Side-chain edits in a minibinder against a DUF1440 protein

The target was a DUF1440 domain-containing protein from Actinomycetes.

Target sequence: MVTKAVSVGKPGPMGALLAGLAAGAAGTTALNLVTYLDMVVRARPASTTPETTVRRAEELAGVDLAARGPDSEEAGNRRSGIGALLGIVAGVGTGAVYGLVRNRLARVPLPVLGAGVGIAVNVGTTGPMAAMGVTDPRHWSGSSWLSDLVPHLAYGLVTAAVYDAIRGGR

Starting binder sequence: SREEIIEKLLRKLKGYGDDTKDMRSTMAYYFYSYDFSDEEIELVRKRAKERFSEDVLKAFLAVYDRAVATAKRWAAAAQ

This is the structural model for those sequences.
């Protein structure tokens, strides 16, 4: 009995899923690259939004990494790490979903696919944060919009491009 | 220490420039998670007025009241 290895380039839903995961990882890297470059260029501190999101999620889930009041630095470190992990899961997971639906979008030009994927991940992360009270896009400055949109467009474009590179350019 | 926490917050806020999204979320996080008293919250405002450039201060003031209100809503809901 011959066992076939699963390949990200092979036809079928498993190949599409694996290519999507890989593309999403590349897109996540592109998102982070843009964000870190911005921190270098503008000498700006890292966003606290991930920690804020995790803090609110703790309350909704009934989990308490530290008591309210003077939170320890250790709790802040844990929230920062959890926030980063959630970002990776969101980015890699969006890539996987994209891989599973890409063949149904064959007539869509690649830049449109990239922008769509970037918007989808942005809405999928910002929407819940807004519902939790962490952020309010209606009150974002122009600088805030650029700092948010550019990394997500980079995510989407790289995810779509890498997926097609793996799957034969289509 | 409380003074170090306040100064760290002010350094982060100054560094965000005109990015109101990160200013608001950072203030809400610090005010709520470190249980800032009204005196400490006002001290942040006072020091921001003393230290921030016109553009940074404008961004800070645009979201300060909302950040305070958000932190207080979260504190009330936690009781």
């Amino acid at each position: 009995m011959v066992t076939k290895a699963v390949s990200v380039g092979k036809p079928g839903p498993m190949g599409a899923l694996l290519a999507g995961l890989a593309a999403g990882a590349a897109g996540t890297t592109a998102l982070n690259l843009v964000t870190y470059l911005d921190m270098v260029v503008r000498a700006r501190p890292a966003s606290t939004t991930p920690e804020t999101t995790v803090r609110r999620a703790e309350e909704l889930a009934g989990v308490d990494l530290a008591a309210r009041g003077p939170d320890s630095e250790e709790a802040g470190n844990r929230r920062s790490g959890i926030g980063a992990l959630l970002g990776i899961v969101a980015g890699v997971g969006t890539g996987a979903v994209y891989g599973l639906v890409r063949n149904r979008l064959a007539r869509v030009p690649l830049p449109v696919l990239g922008a769509g994927v970037g918007i989808a991940v942005n809405v999928g992360t910002t929407g819940p944060m807004a519902a939790m009270g962490v952020t309010d896009p209606r009150h974002w400055s122009g600088s805030s919009w650029l700092s948010d949109l550019v990394p997500h467009l980079a995510y989407g474009l790289v995810t779509a491009a890498v997926y097609d590179a793996i799957r034969g350019g289509r | 220490s409380r003074e170090e926490i306040i100064e760290k917050l002010l350094r982060k806020l100054k560094g965000y420039g005109d990015d109101t999204k990160d200013m608001r979320s950072t203030m809400a996080y610090y005010f709520y998670s470190y249980d800032f008293s009204d005196e400490e919250i006002e001290l942040v405002r006072k020091r921001a007025k003393e230290r921030f450039s016109e553009d940074v201060l404008k961004a800070f003031l645009a979201v300060y009241d909302r950040a305070v209100a958000t932190a207080k809503r979260w504190a009330a809901a936690a009781q």

The structures and binding outcomes here are predictions, with no experimental measurements behind them.

The first design combined Y29N and D35T. Binder Y29, in helix 2, lay against target T48, E51, T52 and R55 and hydrogen-bonded to R79, while the binder's loop residue D35 had no lasting contact. The design ranked far below the starting sequence and could not be placed reliably on the target. Losing the ring was the likelier cause, although the edits were not separated.

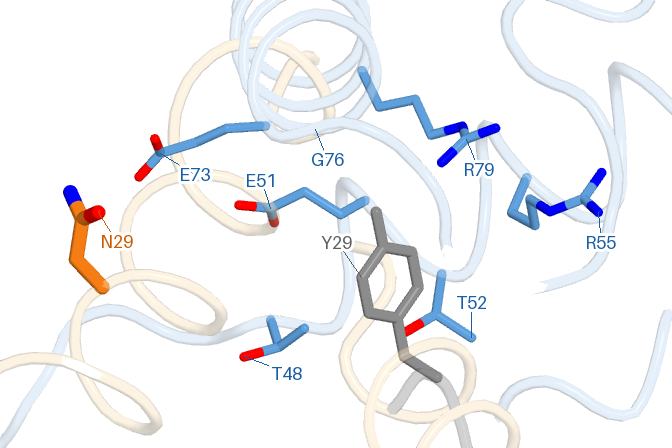
Y29N laid onto the earlier pose near target T48, T52 and R79, with the old side chain gray, the new one orange and target residues blue. In every panel, a dashed line is a polar contact in that particular model; some don't hold up in repeat predictions, and the text doesn't count them.

D35P and V56A changed a loop residue and a helix 4 residue, neither in steady contact with the target. Together they were predicted to strengthen binding, and this design became the parent sequence. Neither new residue engaged the target, so contacts did not explain the gain.

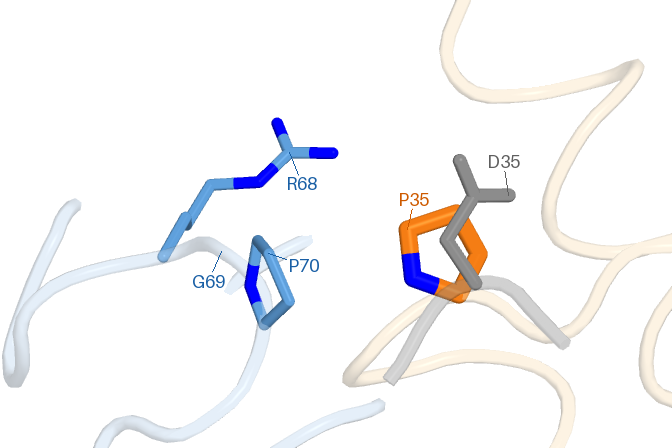
D35P near target R68, G69 and P70.

Y32F removed the hydroxyl from a helix 2 tyrosine that rested on target R55 and E59 and hydrogen-bonded to E59. The design ranked higher, and the edit was carried forward. Phenylalanine kept the packing, while the backbone of binder A78 gained a hydrogen bond to target E59. The hydroxyl was apparently dispensable when the glutamate had another partner.

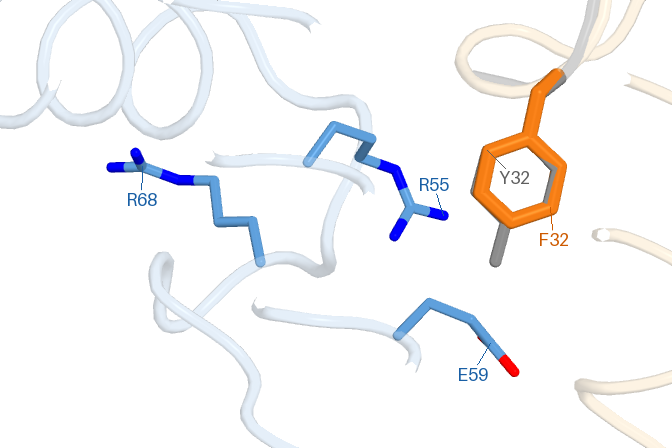
Y32F with target R55 and E59.

The next design paired K21W with A77R. Binder K21, in helix 2, lay against target W140, formed a salt bridge with D148 and bonded through its backbone to S144; binder A77, in helix 4, only grazed target E59. A large predicted loss followed. Tryptophan added packing against target T49 and T135 but gave up the salt bridge, and the arginine put positive charge near target R56. Either change could have been costly.

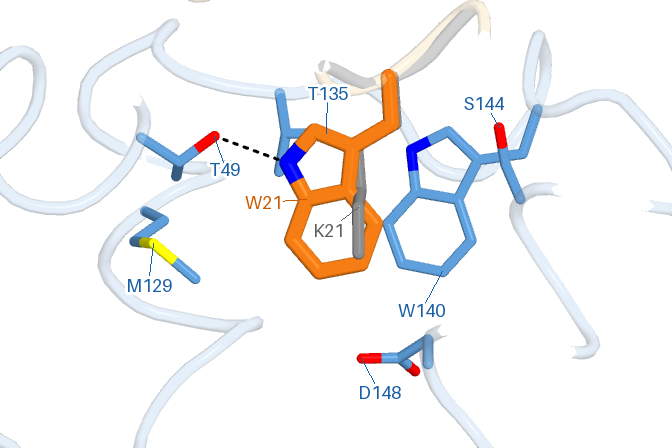
K21W among target T49, T135, W140 and D148.

G15K added a long, charged side chain in helix 1, where glycine had brushed target R44 and P45. This design was predicted to bind much more weakly than the parent sequence. The lysine scarcely reached P45, while binder K12 lost contacts with target P45 and T48, and binder Y16 lost its packing against target R44. The edit seemed to disturb its neighbours while contributing little itself.

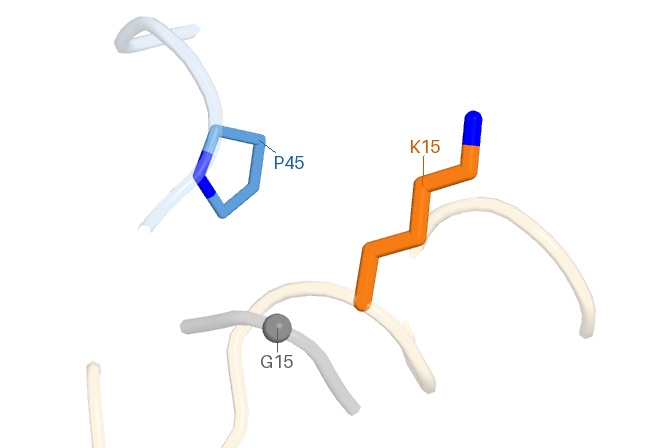
G15K beside target P45.

F32W enlarged the binder ring that lay on target R55 and E59. The design ranked lower. Tryptophan also reached target R56, but binder S25 lost contacts with target T49 and T52. The larger ring may have shifted helix 2, trading central contacts for peripheral ones.

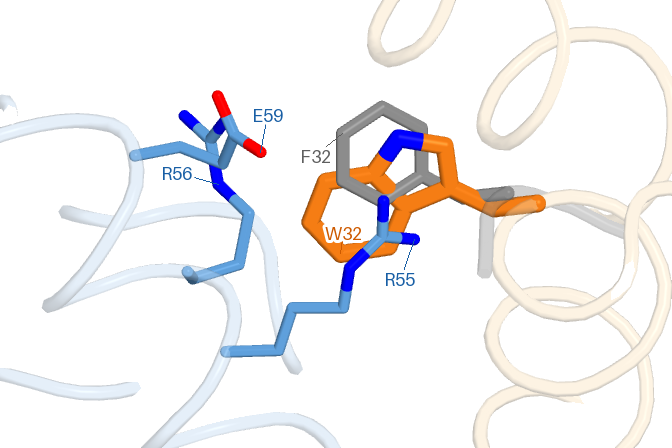
F32W with target R55, R56 and E59.

G15F put a ring in place of the glycine that skimmed target R44 and P45. It was predicted to weaken binding. Phenylalanine settled against P45, but binder K12 lost its hydrogen bond to target T48, and binder Y16 its packing on target A46. As with lysine, a large side chain here probably hindered the seating of helix 1.

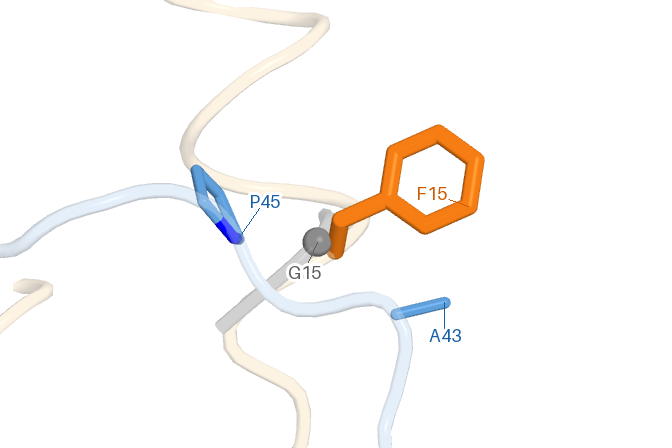
G15F near target A43 and P45.

K21L and F32Y were made together, replacing the lysine paired with target D148 and restoring the hydroxyl on the ring beside target R55 and E59. The result was a predicted loss. Leucine still touched target W140 but could not form the salt bridge, and tyrosine hydrogen-bonded to R55 while leaving E59. Both edits may have contributed, since tyrosine had already ranked below phenylalanine.

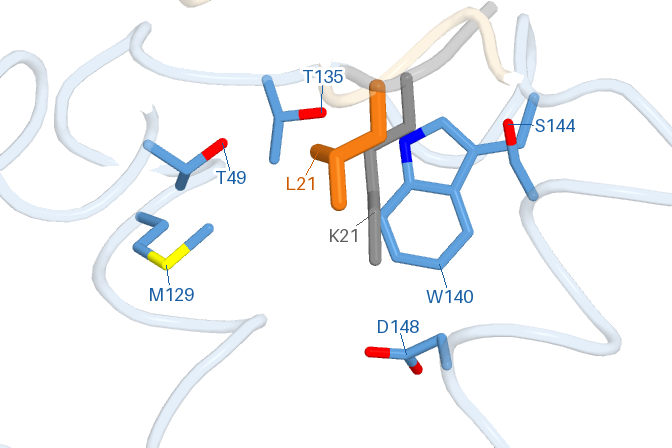
K21L with target W140, S144 and D148.

Another design combined D19Y and S25V. The binder's loop residue D19 formed a salt bridge with target R44 and a hydrogen bond to S144, while binder S25 in helix 2 bonded to target T49 and T52. The pair ranked below the parent sequence. Tyrosine reached target D38 and R42, and valine nestled among target T48, T49, T52 and V134. These contacts apparently did not repay the loss of the serine's hydrogen bonds and of the salt bridges from binder D19 and D22 to target R44.

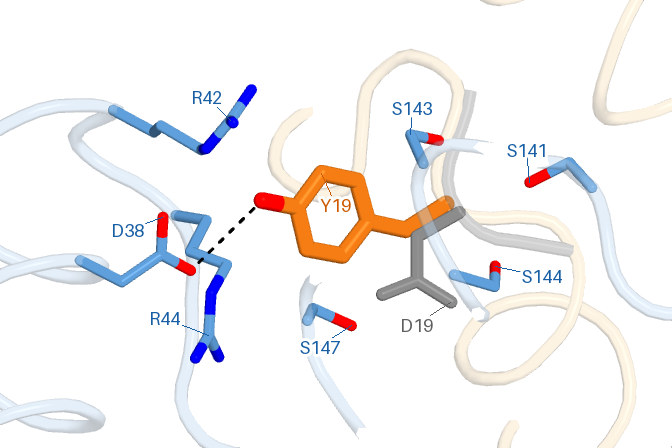
D19Y among target D38, R42, R44 and S144.

S33M and A78I introduced larger hydrophobic side chains. Binder S33 in helix 2 lightly touched target R55 and D71, and binder A78 in helix 4 met target E59 through packing and a backbone hydrogen bond. Predicted binding was far weaker. Methionine lay against target P70 and D71, while isoleucine stayed on E59 without the hydrogen bond. Binder K12 and Y16 also lost contacts, suggesting that the added bulk tilted the binder.

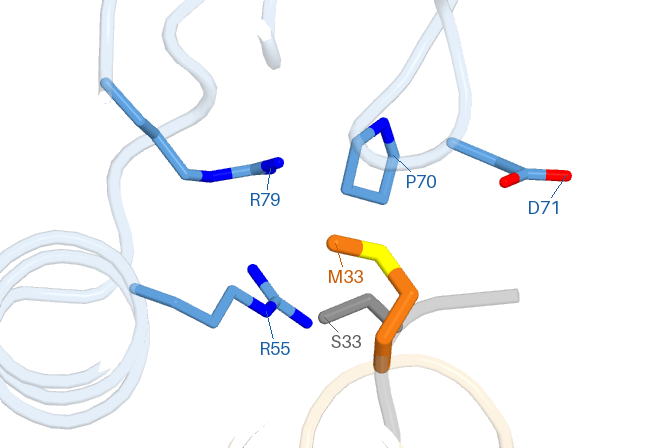
S33M near target R55, P70 and D71.

D22T replaced a helix 2 aspartate that formed a salt bridge with target R44 and hydrogen bonds to S47 and T49. The design was predicted to bind more weakly. Threonine hydrogen-bonded to R44 and still touched S47, but a neutral hydroxyl probably could not stand in for a carboxylate serving several partners.

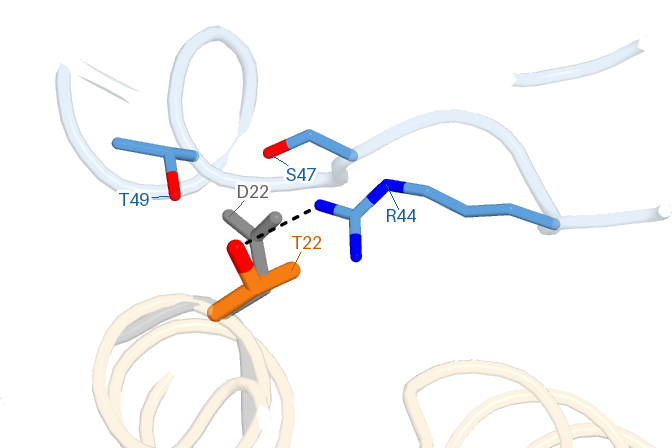
D22T with target R44, S47 and T49.

Y29S removed the binder ring that spanned target T48, E51, T52, R55 and R79. This design ranked far lower. Serine made only glancing contact with T52, and the hydrogen bond to R79 disappeared. A hydroxyl alone seemed of little use without the ring's reach and surface.

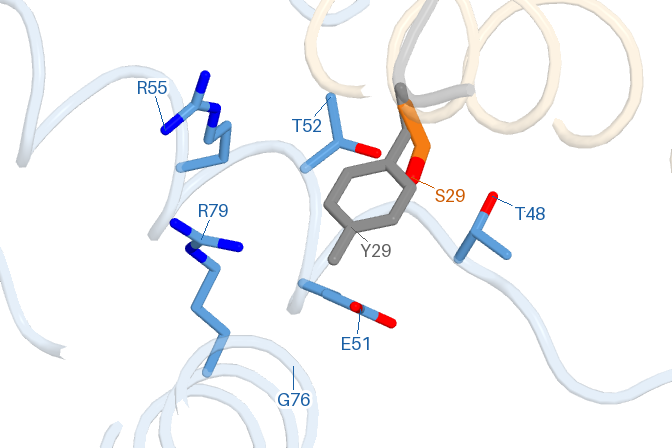
Y29S among target T48, E51, T52, R55 and R79.

D19N neutralized the loop aspartate that contacted target R44 and S144. Predicted binding was essentially unchanged, and the parent sequence was retained. Asparagine kept the packing and hydrogen bond with S144, although both binder salt bridges to R44 were lost. Size and hydrogen bonding therefore seemed more important than charge at binder position 19.

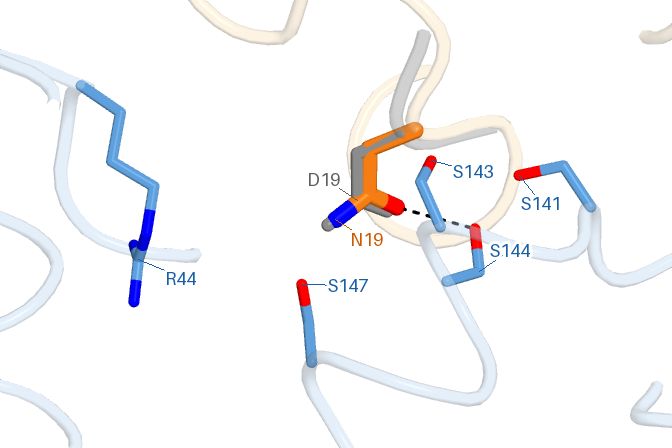
D19N with target R44 and S144.

R24P replaced a helix 2 arginine that hydrogen-bonded to the backbone of target G133 and V134. The predicted loss was large. Proline made no lasting contact with the target and, lacking a backbone amide hydrogen, may also have distorted the helix.

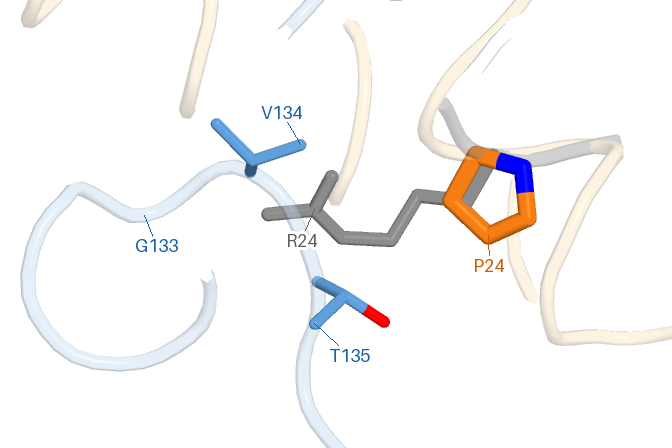
R24P near target G133, V134 and T135.

Y29T put a small, branched residue in place of the tyrosine lying across target T48, E51, T52, R55 and R79. The design was predicted to bind much more weakly. Threonine formed a hydrogen bond to T52 but reproduced none of the packing. As with serine and asparagine, the missing ring was the likely explanation.

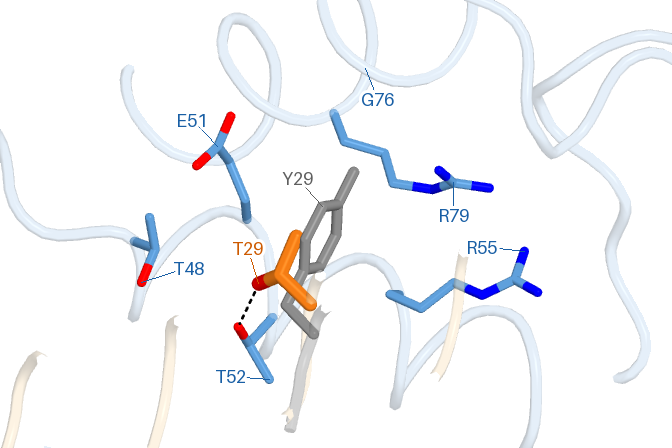
Y29T among target T48, T52, R55 and R79.

T26R lengthened a helix 2 residue that both touched and hydrogen-bonded to target T48. It ranked far below the parent sequence. Arginine reached the backbone of target A46 and stayed against T48, but binder K12 and Y16 lost their hydrogen bonds to that threonine. The long side chain probably crowded this shared site.

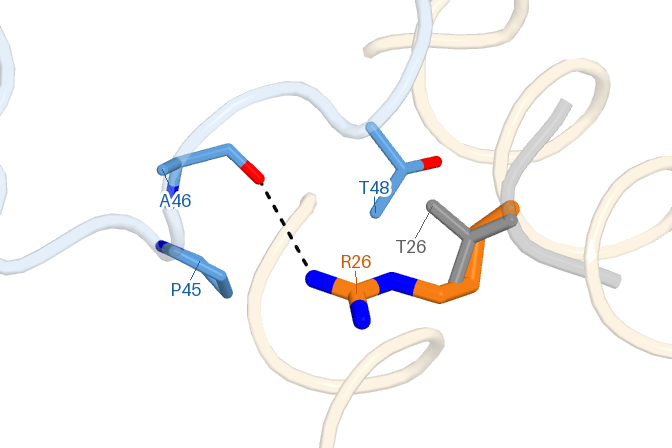
T26R with target P45, A46 and T48.

T26H exchanged the same binder threonine, the partner of target T48, for an imidazole ring. This edit was predicted to weaken binding. Histidine kept both kinds of contact with T48, yet binder Y16 lost packing on target R44 and A46, and binder R24 lost its bond to target V134. Extra bulk again appeared to be accommodated at other residues' expense.

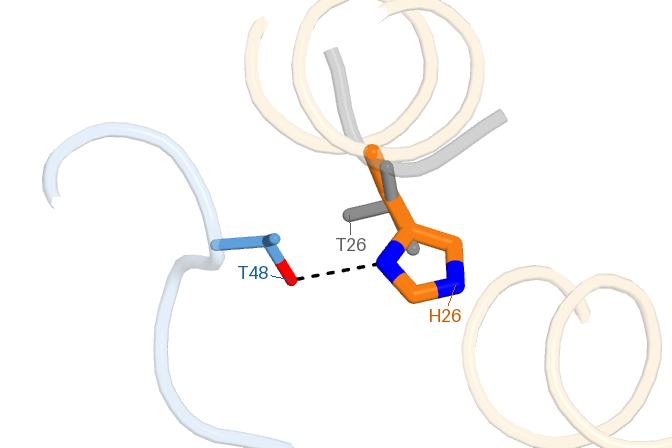
T26H beside target T48.

A28I enlarged a helix 2 alanine that had no steady contact with the target. The design was predicted to bind more tightly, and the edit was kept. Isoleucine reached target T52, plausibly filling unused space against the threonine's methyl group. That packing seemed to outweigh the lost hydrogen bond from binder R24 to target G133.

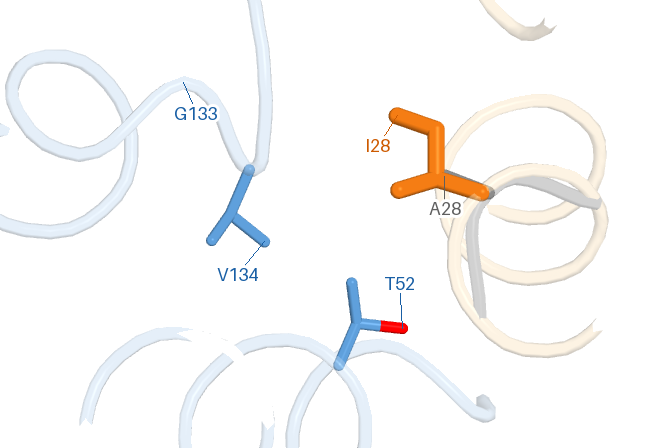
A28I with target T52, G133 and V134.

The best design overall carried A28I, Y32F, D35P and V56A, and it ranked far above the start.

Final binder sequence: SREEIIEKLLRKLKGYGDDTKDMRSTMIYYFFSYPFSDEEIELVRKRAKERFSEDALKAFLAVYDRAVATAKRWAAAAQ

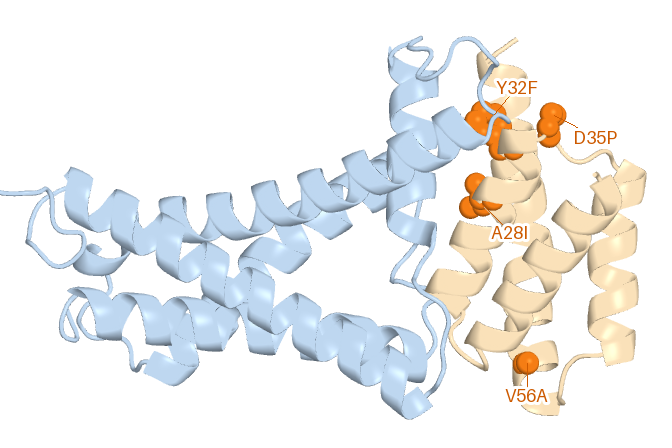
The final complex, with the target pale blue, the binder pale orange and side chains that differ from the start as orange spheres.

The predictions favored an interface carried by binder helix 2. It needed a broad aromatic residue at Y29, phenylalanine rather than tyrosine or tryptophan at position 32, and a branched hydrophobic residue at position 28 against target T52. Around these, the preferred binder residues were polar: K21 for target D148, D22 for target R44, S47 and T49, R24 for the target backbone at V134, and compact S25 and T26 for target T49 and T48. Binder position 19 accepted aspartate or asparagine.

The predictions disfavored small residues at binder position 29, proline at 24, and bulk at 15 or 26. Many lower-ranked designs gained local contacts while loosening the hold of binder K12 and Y16 on the target stretch from R44 to T48, so added bulk was best placed where it left those contacts intact.